Mutating a nanobody against a fungal mitochondrial protease subunit

The target was mitochondrial inner membrane protease subunit 2 from Wallemia ichthyophaga.

Target sequence: MKQSVKPLRFLGLLSVSYYFVHNCYSLVSIKGRSMQPSLNPDTNKLSSDILILNKWLPFSHFKHGDIIALRPPDNPNKLAIKRIIGLYGDTINDSYVDRGHCYVQGDETFHSIDSRQYGQISLGTIIGKGIAIVYPFDRLQWLH

Starting nanobody, numbered sequentially rather than by an antibody scheme: EVQLVESGGGLVQAGGSLRLSCVASGIIDDDNFLAWYRQPPGNERDWVATIFRGSTFYADSVKGRFTVSRDNAKNTLYLQMNSLEPEDTATYYCWDQEREIWGQGTLVTVSS

Here is the predicted structure of the unmutated complex.
Amino acid sequence: MKQSVKPLRFLGLLSVSYYFVHNCYSLVSIKGRSMQPSLNPDTNKLSSDILILNKWLPFSHFKHGDIIALRPPDNPNKLAIKRIIGLYGDTINDSYVDRGHCYVQGDETFHSIDSRQYGQISLGTIIGKGIAIVYPFDRLQWLH
Amino acid sequence: EVQLVESGGGLVQAGGSLRLSCVASGIIDDDNFLAWYRQPPGNERDWVATIFRGSTFYADSVKGRFTVSRDNAKNTLYLQMNSLEPEDTATYYCWDQEREIWGQGTLVTVSS
Repeated sequence: MKQSVKPLRFLGLLSVSYYFVHNCYSLVSIKGRSMQPSLNPDTNKLSSDILILNKWLPFSHFKHGDIIALRPPDNPNKLAIKRIIGLYGDTINDSYVDRGHCYVQGDETFHSIDSRQYGQISLGTIIGKGIAIVYPFDRLQWLH
Repeated sequence: EVQLVESGGGLVQAGGSLRLSCVASGIIDDDNFLAWYRQPPGNERDWVATIFRGSTFYADSVKGRFTVSRDNAKNTLYLQMNSLEPEDTATYYCWDQEREIWGQGTLVTVSS
């Protein structure tokens, strides 16, 4: 009965694959203006940009310019999207960025609460690294 | 190997202006994360400004006085420095994150 064993192995592979994808990647809808013009460039549009996040953070190498999703210190119940401006070894506004930390800013200077207000953040507050815009379809692009 | 060469530094009186240039020996484009840093005498190298794609970012101490810009046709990064103060005295460096290279630096001295 080799056919009966193959359906069970196939279902097991599907379950493992689903668990892996669900834990390593997410889709998030970007709200607000803090990353304009890079994200949500037209405030009059009815739709928001949708990003795919890589949540496999232990294997991620963070670089200057990366877009990240994080839990900000001023509102830890919300997801914030910011850009890395500084990493370990940088001095920004007379403050040295410590190991395991980064300095983040929104691309829209006037509509972002970021490291200018709350300082450097632990890399442990990062939920995921933005890899692509996947919707709306006229804005499909890689972010890195 | 791509190299970065800064120029435009010099002695200027407080309230004056200078424009720094950083010429790359290779192609730069909007996907290069390009930054200016400065090192005051006897101090650590401090971030000044960044240009990346359509966005510019500035340290608090220079916001409103300095402007970073890029001319991709000339492979050149610029820093326009206005309303200079003695505290702006430093060696200014350009940095290309993608290639992990620094320029050799250009000295800016602001006298009172």

All structures and binding effects here are model predictions, and experiments might show something different.

The first variant carried F33D, which probably left the binder holding the target far less tightly. In the starting design, Phe33 of the binder's CDR1 loop rested against His64 and Gly65 of the target. With aspartate there, the nanobody could not be placed on the target with confidence. A short, charged side chain was presumably a poor substitute for a ring covering that patch, since burying a carboxylate means stripping away its water. The starting design remained the current lead.

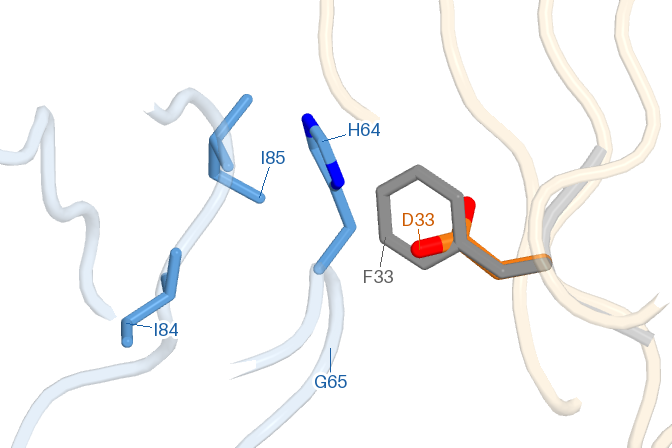
F33D laid onto the earlier design's pose near target His64 and Gly65, with the old side chain in gray, the new one in orange and target residues in blue. The close-ups each come from a single predicted structure, whose polar contacts are dashed; the description keeps to bonds found in a majority of the models.

Carrying S55Y in CDR2, the binder was predicted to be greatly impaired relative to the current lead. Its Ser55 had sat against the target's Asp107 and formed a hydrogen bond with it, whereas the tyrosine variant had no reliable binding arrangement. Tyrosine keeps a hydroxyl but holds it at the far end of a rigid ring, which may have been too bulky for this spot.

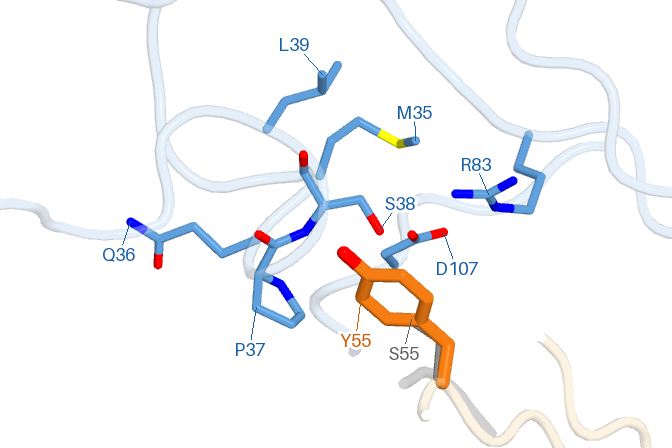
S55Y laid onto the earlier pose, with target residues including Pro37, Ser38, Arg83 and Asp107.

The modelled complex between the target and the R53P+S55Y variant was much weaker than that of the current lead. The binder's Arg53, also in CDR2, had made hydrogen bonds to the target backbone at Leu143 and His144, while lying near the like charge of target Arg83. Proline cannot donate such bonds and restricts the shape of a loop, but the new contacts were too uncertain to read. Because S55Y had already done badly alone, the result said little about the proline.

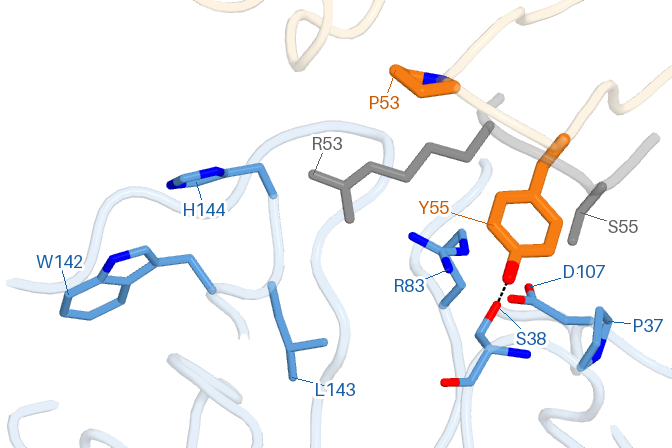
R53P+S55Y, with target residues including Arg83, Asp107, Leu143 and His144.

Introduced into the starting binder, F57V was a large setback for predicted binding. Phe57 in CDR2 had lain across the target's Arg83, Ile85, Gln105 and Asp107. A flat aromatic ring suits a mixed surface like this, as it can meet both a hydrophobic side chain and the carbon stems of polar ones. The valine variant yielded no convincing complex, plausibly because valine was too short to span the patch.

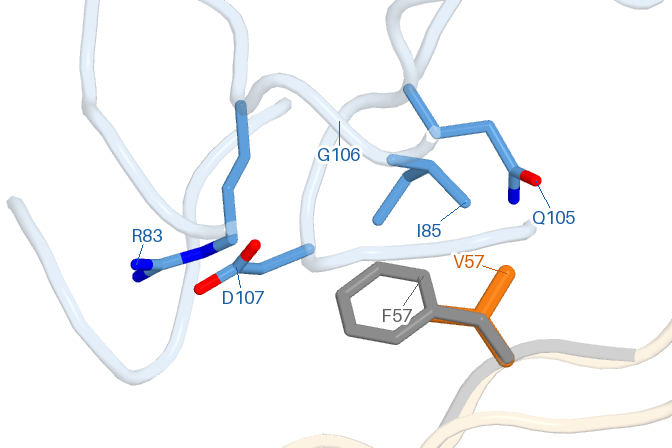
F57V laid onto the earlier pose, beside target Arg83, Ile85, Gln105 and Asp107.

When F52S was introduced into the current lead, computed binding was sharply weakened. The binder's Phe52, another CDR2 residue, had pressed against target Gly65 and Arg83. With serine in its place, the model could not settle on where the nanobody sat. A likely reason was that such a small, polar side chain removed most of the nonpolar surface at this position.

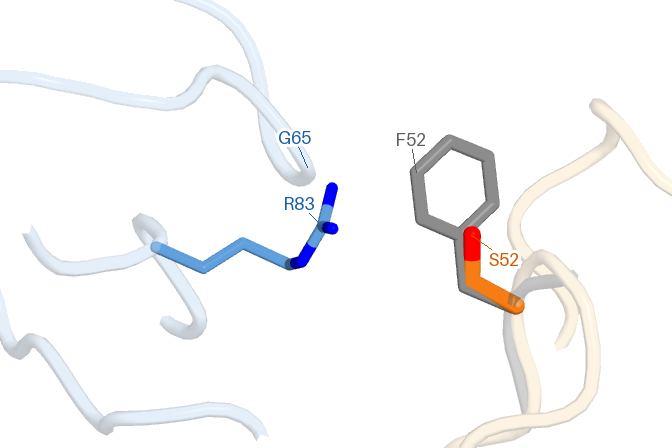
F52S laid onto the earlier pose, beside target Gly65 and Arg83.

R53P+W95Y, compared with the current lead, was predicted to reduce affinity greatly. It removed the binder arginine that had bonded to the target's C-terminal backbone, and it shrank the CDR3 ring that had leaned on target His64. No trustworthy structure of the complex emerged. Either loss could have mattered, and since neither mutation was tested alone, the blame could not be divided.

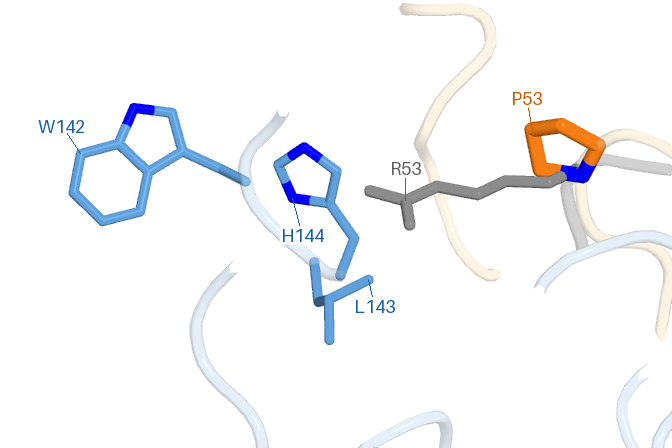
R53P, with target Trp142, Leu143 and His144.

A59S probably left the binder attached less tightly, though the drop was smaller than the earlier ones. Ala59, at the end of the binder's CDR2, had only grazed the target's Asn93, and the serine variant's position on the target was uncertain. So faint a contact offered little explanation, although there may have been no room for an added hydroxyl.

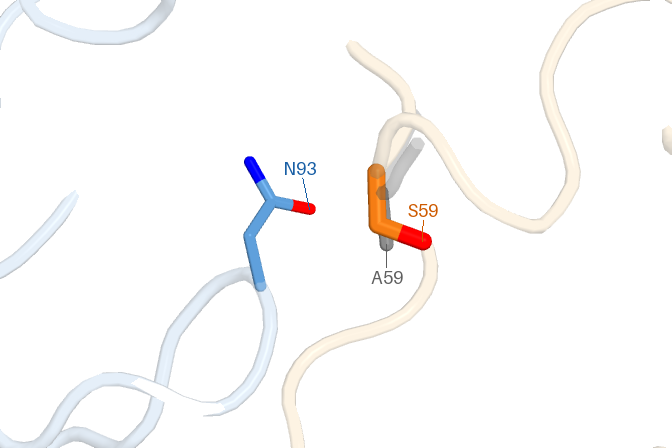
A59S, beside target Asn93.

With F33L, the binder was severely impaired in predicted binding relative to the current lead. Leucine kept position 33 hydrophobic but gave up the flat ring that had met target His64 and Gly65, and no dependable bound structure was found. In the starting design, at least, being nonpolar did not seem to be enough here.

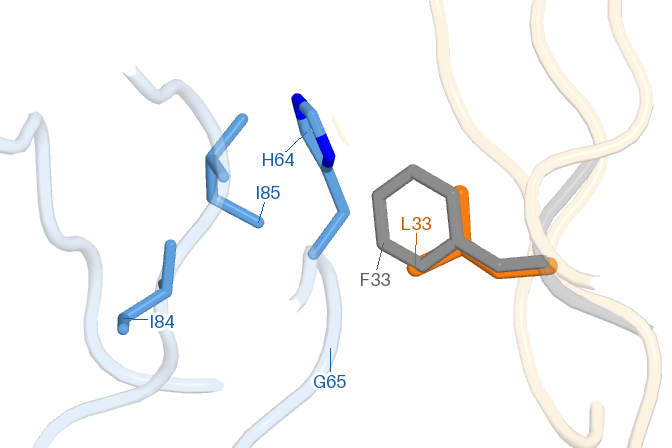
F33L laid onto the earlier pose, with target His64, Gly65, Ile84 and Ile85.

The complex between the target and the F52Y variant was computed to be far looser than that of the current lead. The mutation added just a hydroxyl to the binder ring lying against target Gly65 and Arg83, yet the nanobody no longer had a well-defined placement. Together with the serine result, this suggested that position 52 tolerated polar groups poorly, though tyrosine's extra length could also have hurt.

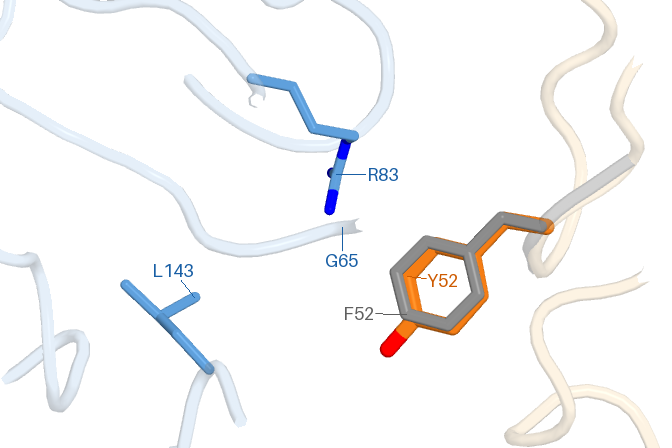
F52Y laid onto the earlier pose, with target Gly65, Arg83 and Leu143.

In this binder, F52Q+S55H was a major setback for modelled binding. Glutamine replaced the ring next to target Gly65 and Arg83, and histidine replaced the serine bonded to target Asp107. Where the new side chains ended up was unresolved. A polar residue at 52 and a ring at 55 each echoed an earlier loss, but their separate effects were unknown. The starting design was still the current lead.

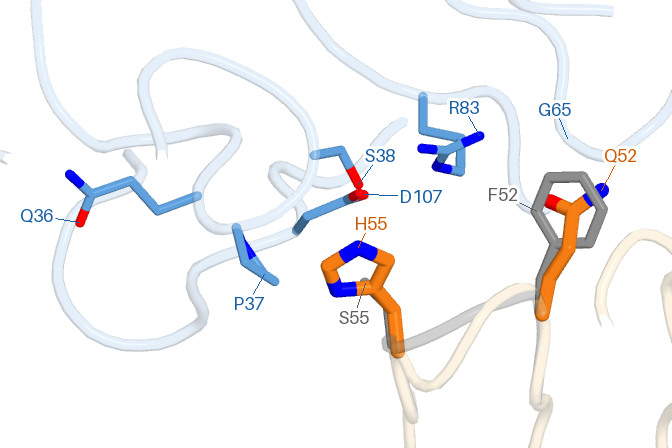
F52Q+S55H laid onto the earlier pose, with target residues including Pro37, Gly65, Arg83 and Asp107.

When A59G was introduced into the current lead, predicted binding improved. The binder's Gly59 brushed target Asn93 only lightly, as alanine had, so the contacts did not explain the gain. Glycine beat alanine and alanine beat serine, which hinted that less bulk or a more adaptable backbone helped this stretch settle against the target. The A59G variant became the current lead.

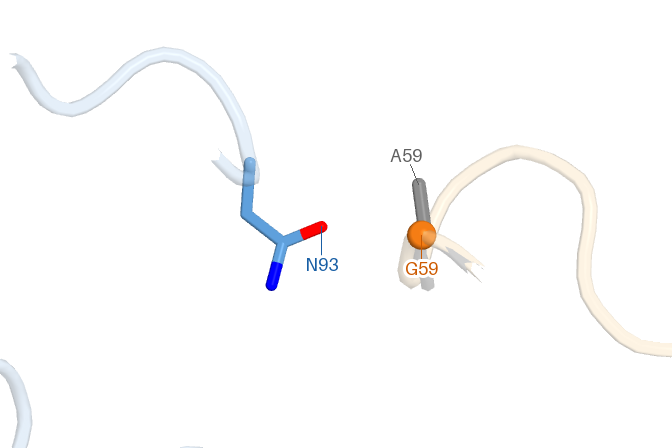
A59G, beside target Asn93.

S55L, compared with that new lead, was predicted to enhance affinity. The binder lost its serine hydrogen bond to target Asp107, but Leu55 stayed in contact with that residue and also reached target Pro37. The gain came even though the binder's Arg53 was once more close to the like-charged target Arg83. Nonpolar contact with the proline was apparently worth more than the hydrogen bond, and leucine may have fitted where the rigid rings of tyrosine and histidine could not. The current lead now carried S55L+A59G.

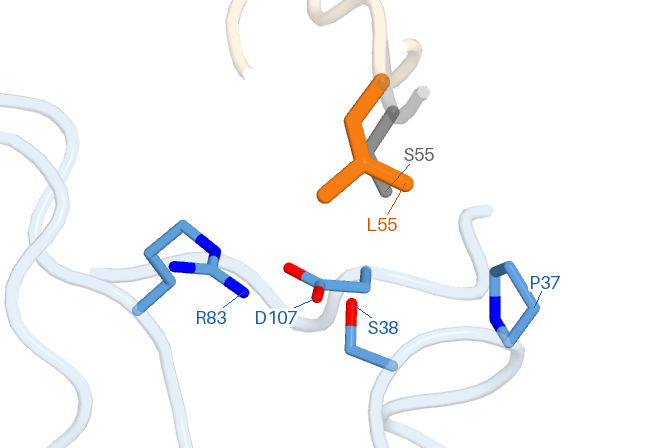
S55L, with target Pro37, Ser38, Arg83 and Asp107.

D31N+F52L probably made the binder grip the target more tightly. In CDR1, Asp31 had made no consistent contact, whereas the neutral Asn31 rested against target His144. In CDR2, Leu52 kept the contact with target Arg83 but no longer reached Gly65. The neighbouring binder residue Arg53 lost both its hydrogen bond to the backbone of target Leu143 and its unfavorable closeness to Arg83.

The new histidine contact or the eased repulsion could have helped, but neither mutation could be credited alone. The result did indicate that position 52 could do without a ring when given another nonpolar side chain. Both mutations joined S55L and A59G in the current lead.

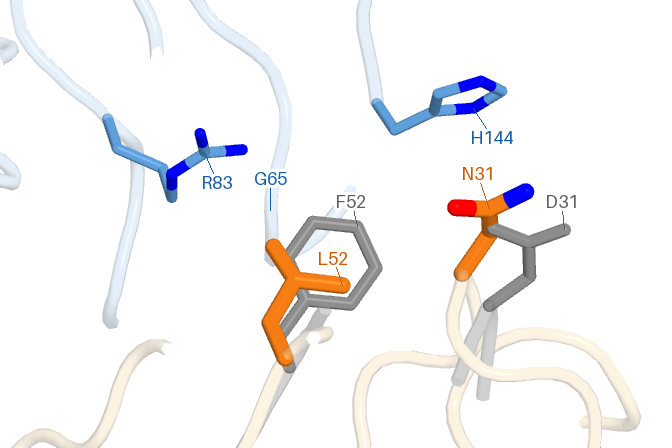
D31N+F52L, with target Gly65, Arg83 and His144.

Carrying F33E, the binder was predicted to be much worse at binding than the current lead. The nanobody adopted a different pose, with its Glu33 against target Pro73 instead of the His64 and Gly65 that phenylalanine had covered. As with aspartate, the likely lesson was that this patch did not accept a carboxylate in place of a hydrophobic group. Phe33 was kept.

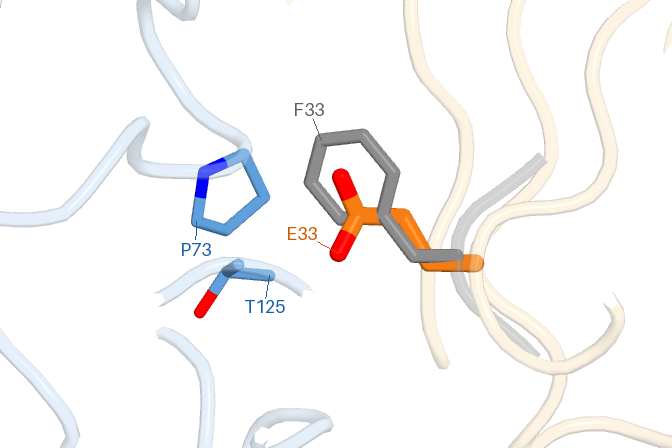
F33E, with the old binder laid onto the new pose and target Pro73 and Thr125 drawn.

The predicted complex between the target and the L52Y+Q97V variant held together far less tightly than that of the current lead. The binder's Leu52 had touched target Arg83, and Gln97 in CDR3 had lain along target Lys63 and His64. The variant gave no clear binding geometry to compare. Tyrosine at 52 had been harmful in the starting design, making it a reasonable suspect, but the shorter valine might also have lost contact. Neither mutation was kept.

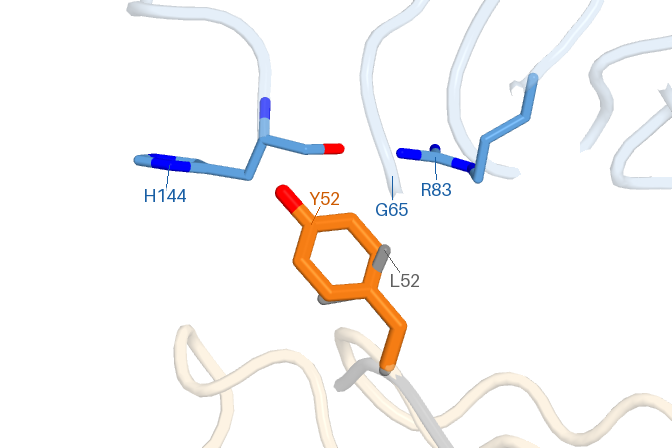
L52Y laid onto the earlier pose, with target Gly65, Arg83 and His144.

Introduced into the current lead, F57L was a heavy blow to computed binding. Where Phe57 had spanned the target's Arg83, Ile85, Gln105 and Asp107, leucine reached only Ile85. The effects spread, too: the binder's Leu55 left target Pro37 and picked up Arg83, and its framework residue Tyr37 no longer nestled against target Asp90. With both valine and leucine faring badly, this position seemed to need the breadth of the aromatic ring, and Phe57 stayed.

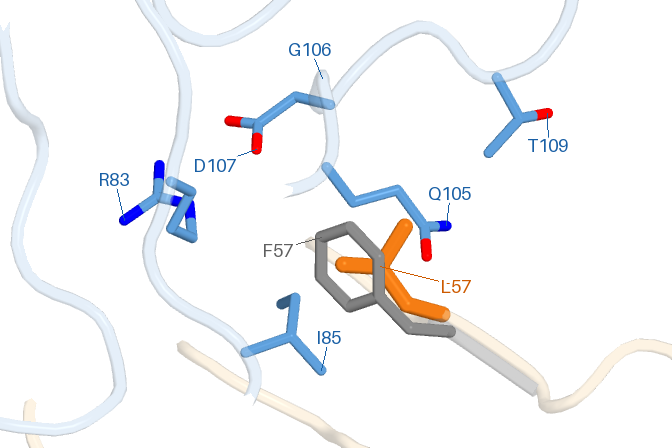
F57L, with target residues including Arg83, Ile85, Gln105 and Asp107.

When F33L was tried again, this time in the current lead, predicted binding was essentially unchanged. The binder's Leu33 still met target His64 but lost Gly65, and its Gln97 came away from target Lys63 and His64. The same mutation had been very damaging in the starting design, so the intervening mutations may have made the interface sturdy enough to absorb these losses. It brought no gain and was not carried forward.

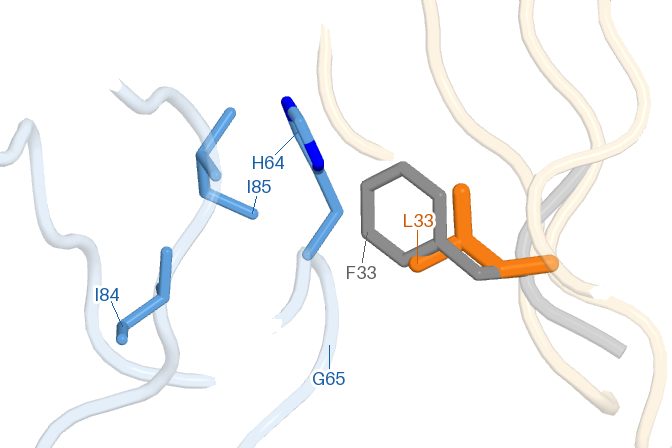
F33L, with target His64, Gly65, Ile84 and Ile85.

The best design overall was D31N+F52L+S55L+A59G. It was predicted to bind far better than the starting nanobody, and its interface was modelled with confidence.

Final sequence: EVQLVESGGGLVQAGGSLRLSCVASGIIDDNNFLAWYRQPPGNERDWVATILRGLTFYGDSVKGRFTVSRDNAKNTLYLQMNSLEPEDTATYYCWDQEREIWGQGTLVTVSS

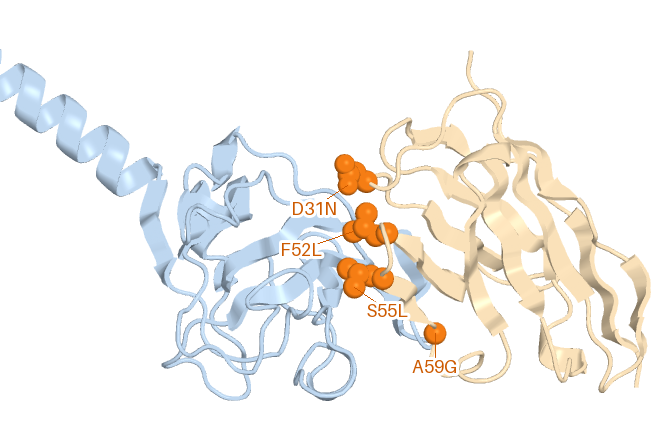
The whole final complex, with the target in pale blue, the binder in pale orange and the side chains that differ from the start as orange spheres.

Against this target, the predictions favored a largely hydrophobic CDR2 with side chains of the appropriate shape. That meant phenylalanine at binder position 57 to cover target Arg83, Ile85, Gln105 and Asp107, a nonpolar leucine or phenylalanine at 52 against Arg83, and leucine at 55 to reach Pro37. Glycine did best at 59. In CDR1, position 33 needed a hydrophobic residue against target His64, with phenylalanine more dependable than leucine. The binder's Asn31 added contact with target His144, though it was only tested together with Leu52.

The rest of the modelled interface came mainly from residues never mutated on their own. The binder's Trp95 and Gln97 lay against target His64. In the framework, Tyr37 hydrogen-bonded to target Asp90, Trp47 covered target Ile85 and Ile92 while pairing its backbone with Thr91, and Asp60 met target Asn93.

The predictions argued against acidic residues at binder position 33, polar ones at 52, tyrosine at 55, smaller aliphatic ones at 57 and serine at 59. Proline at 53, histidine at 55, tyrosine at 95 and valine at 97 appeared only in double mutants that fared badly, so the case against each was less certain.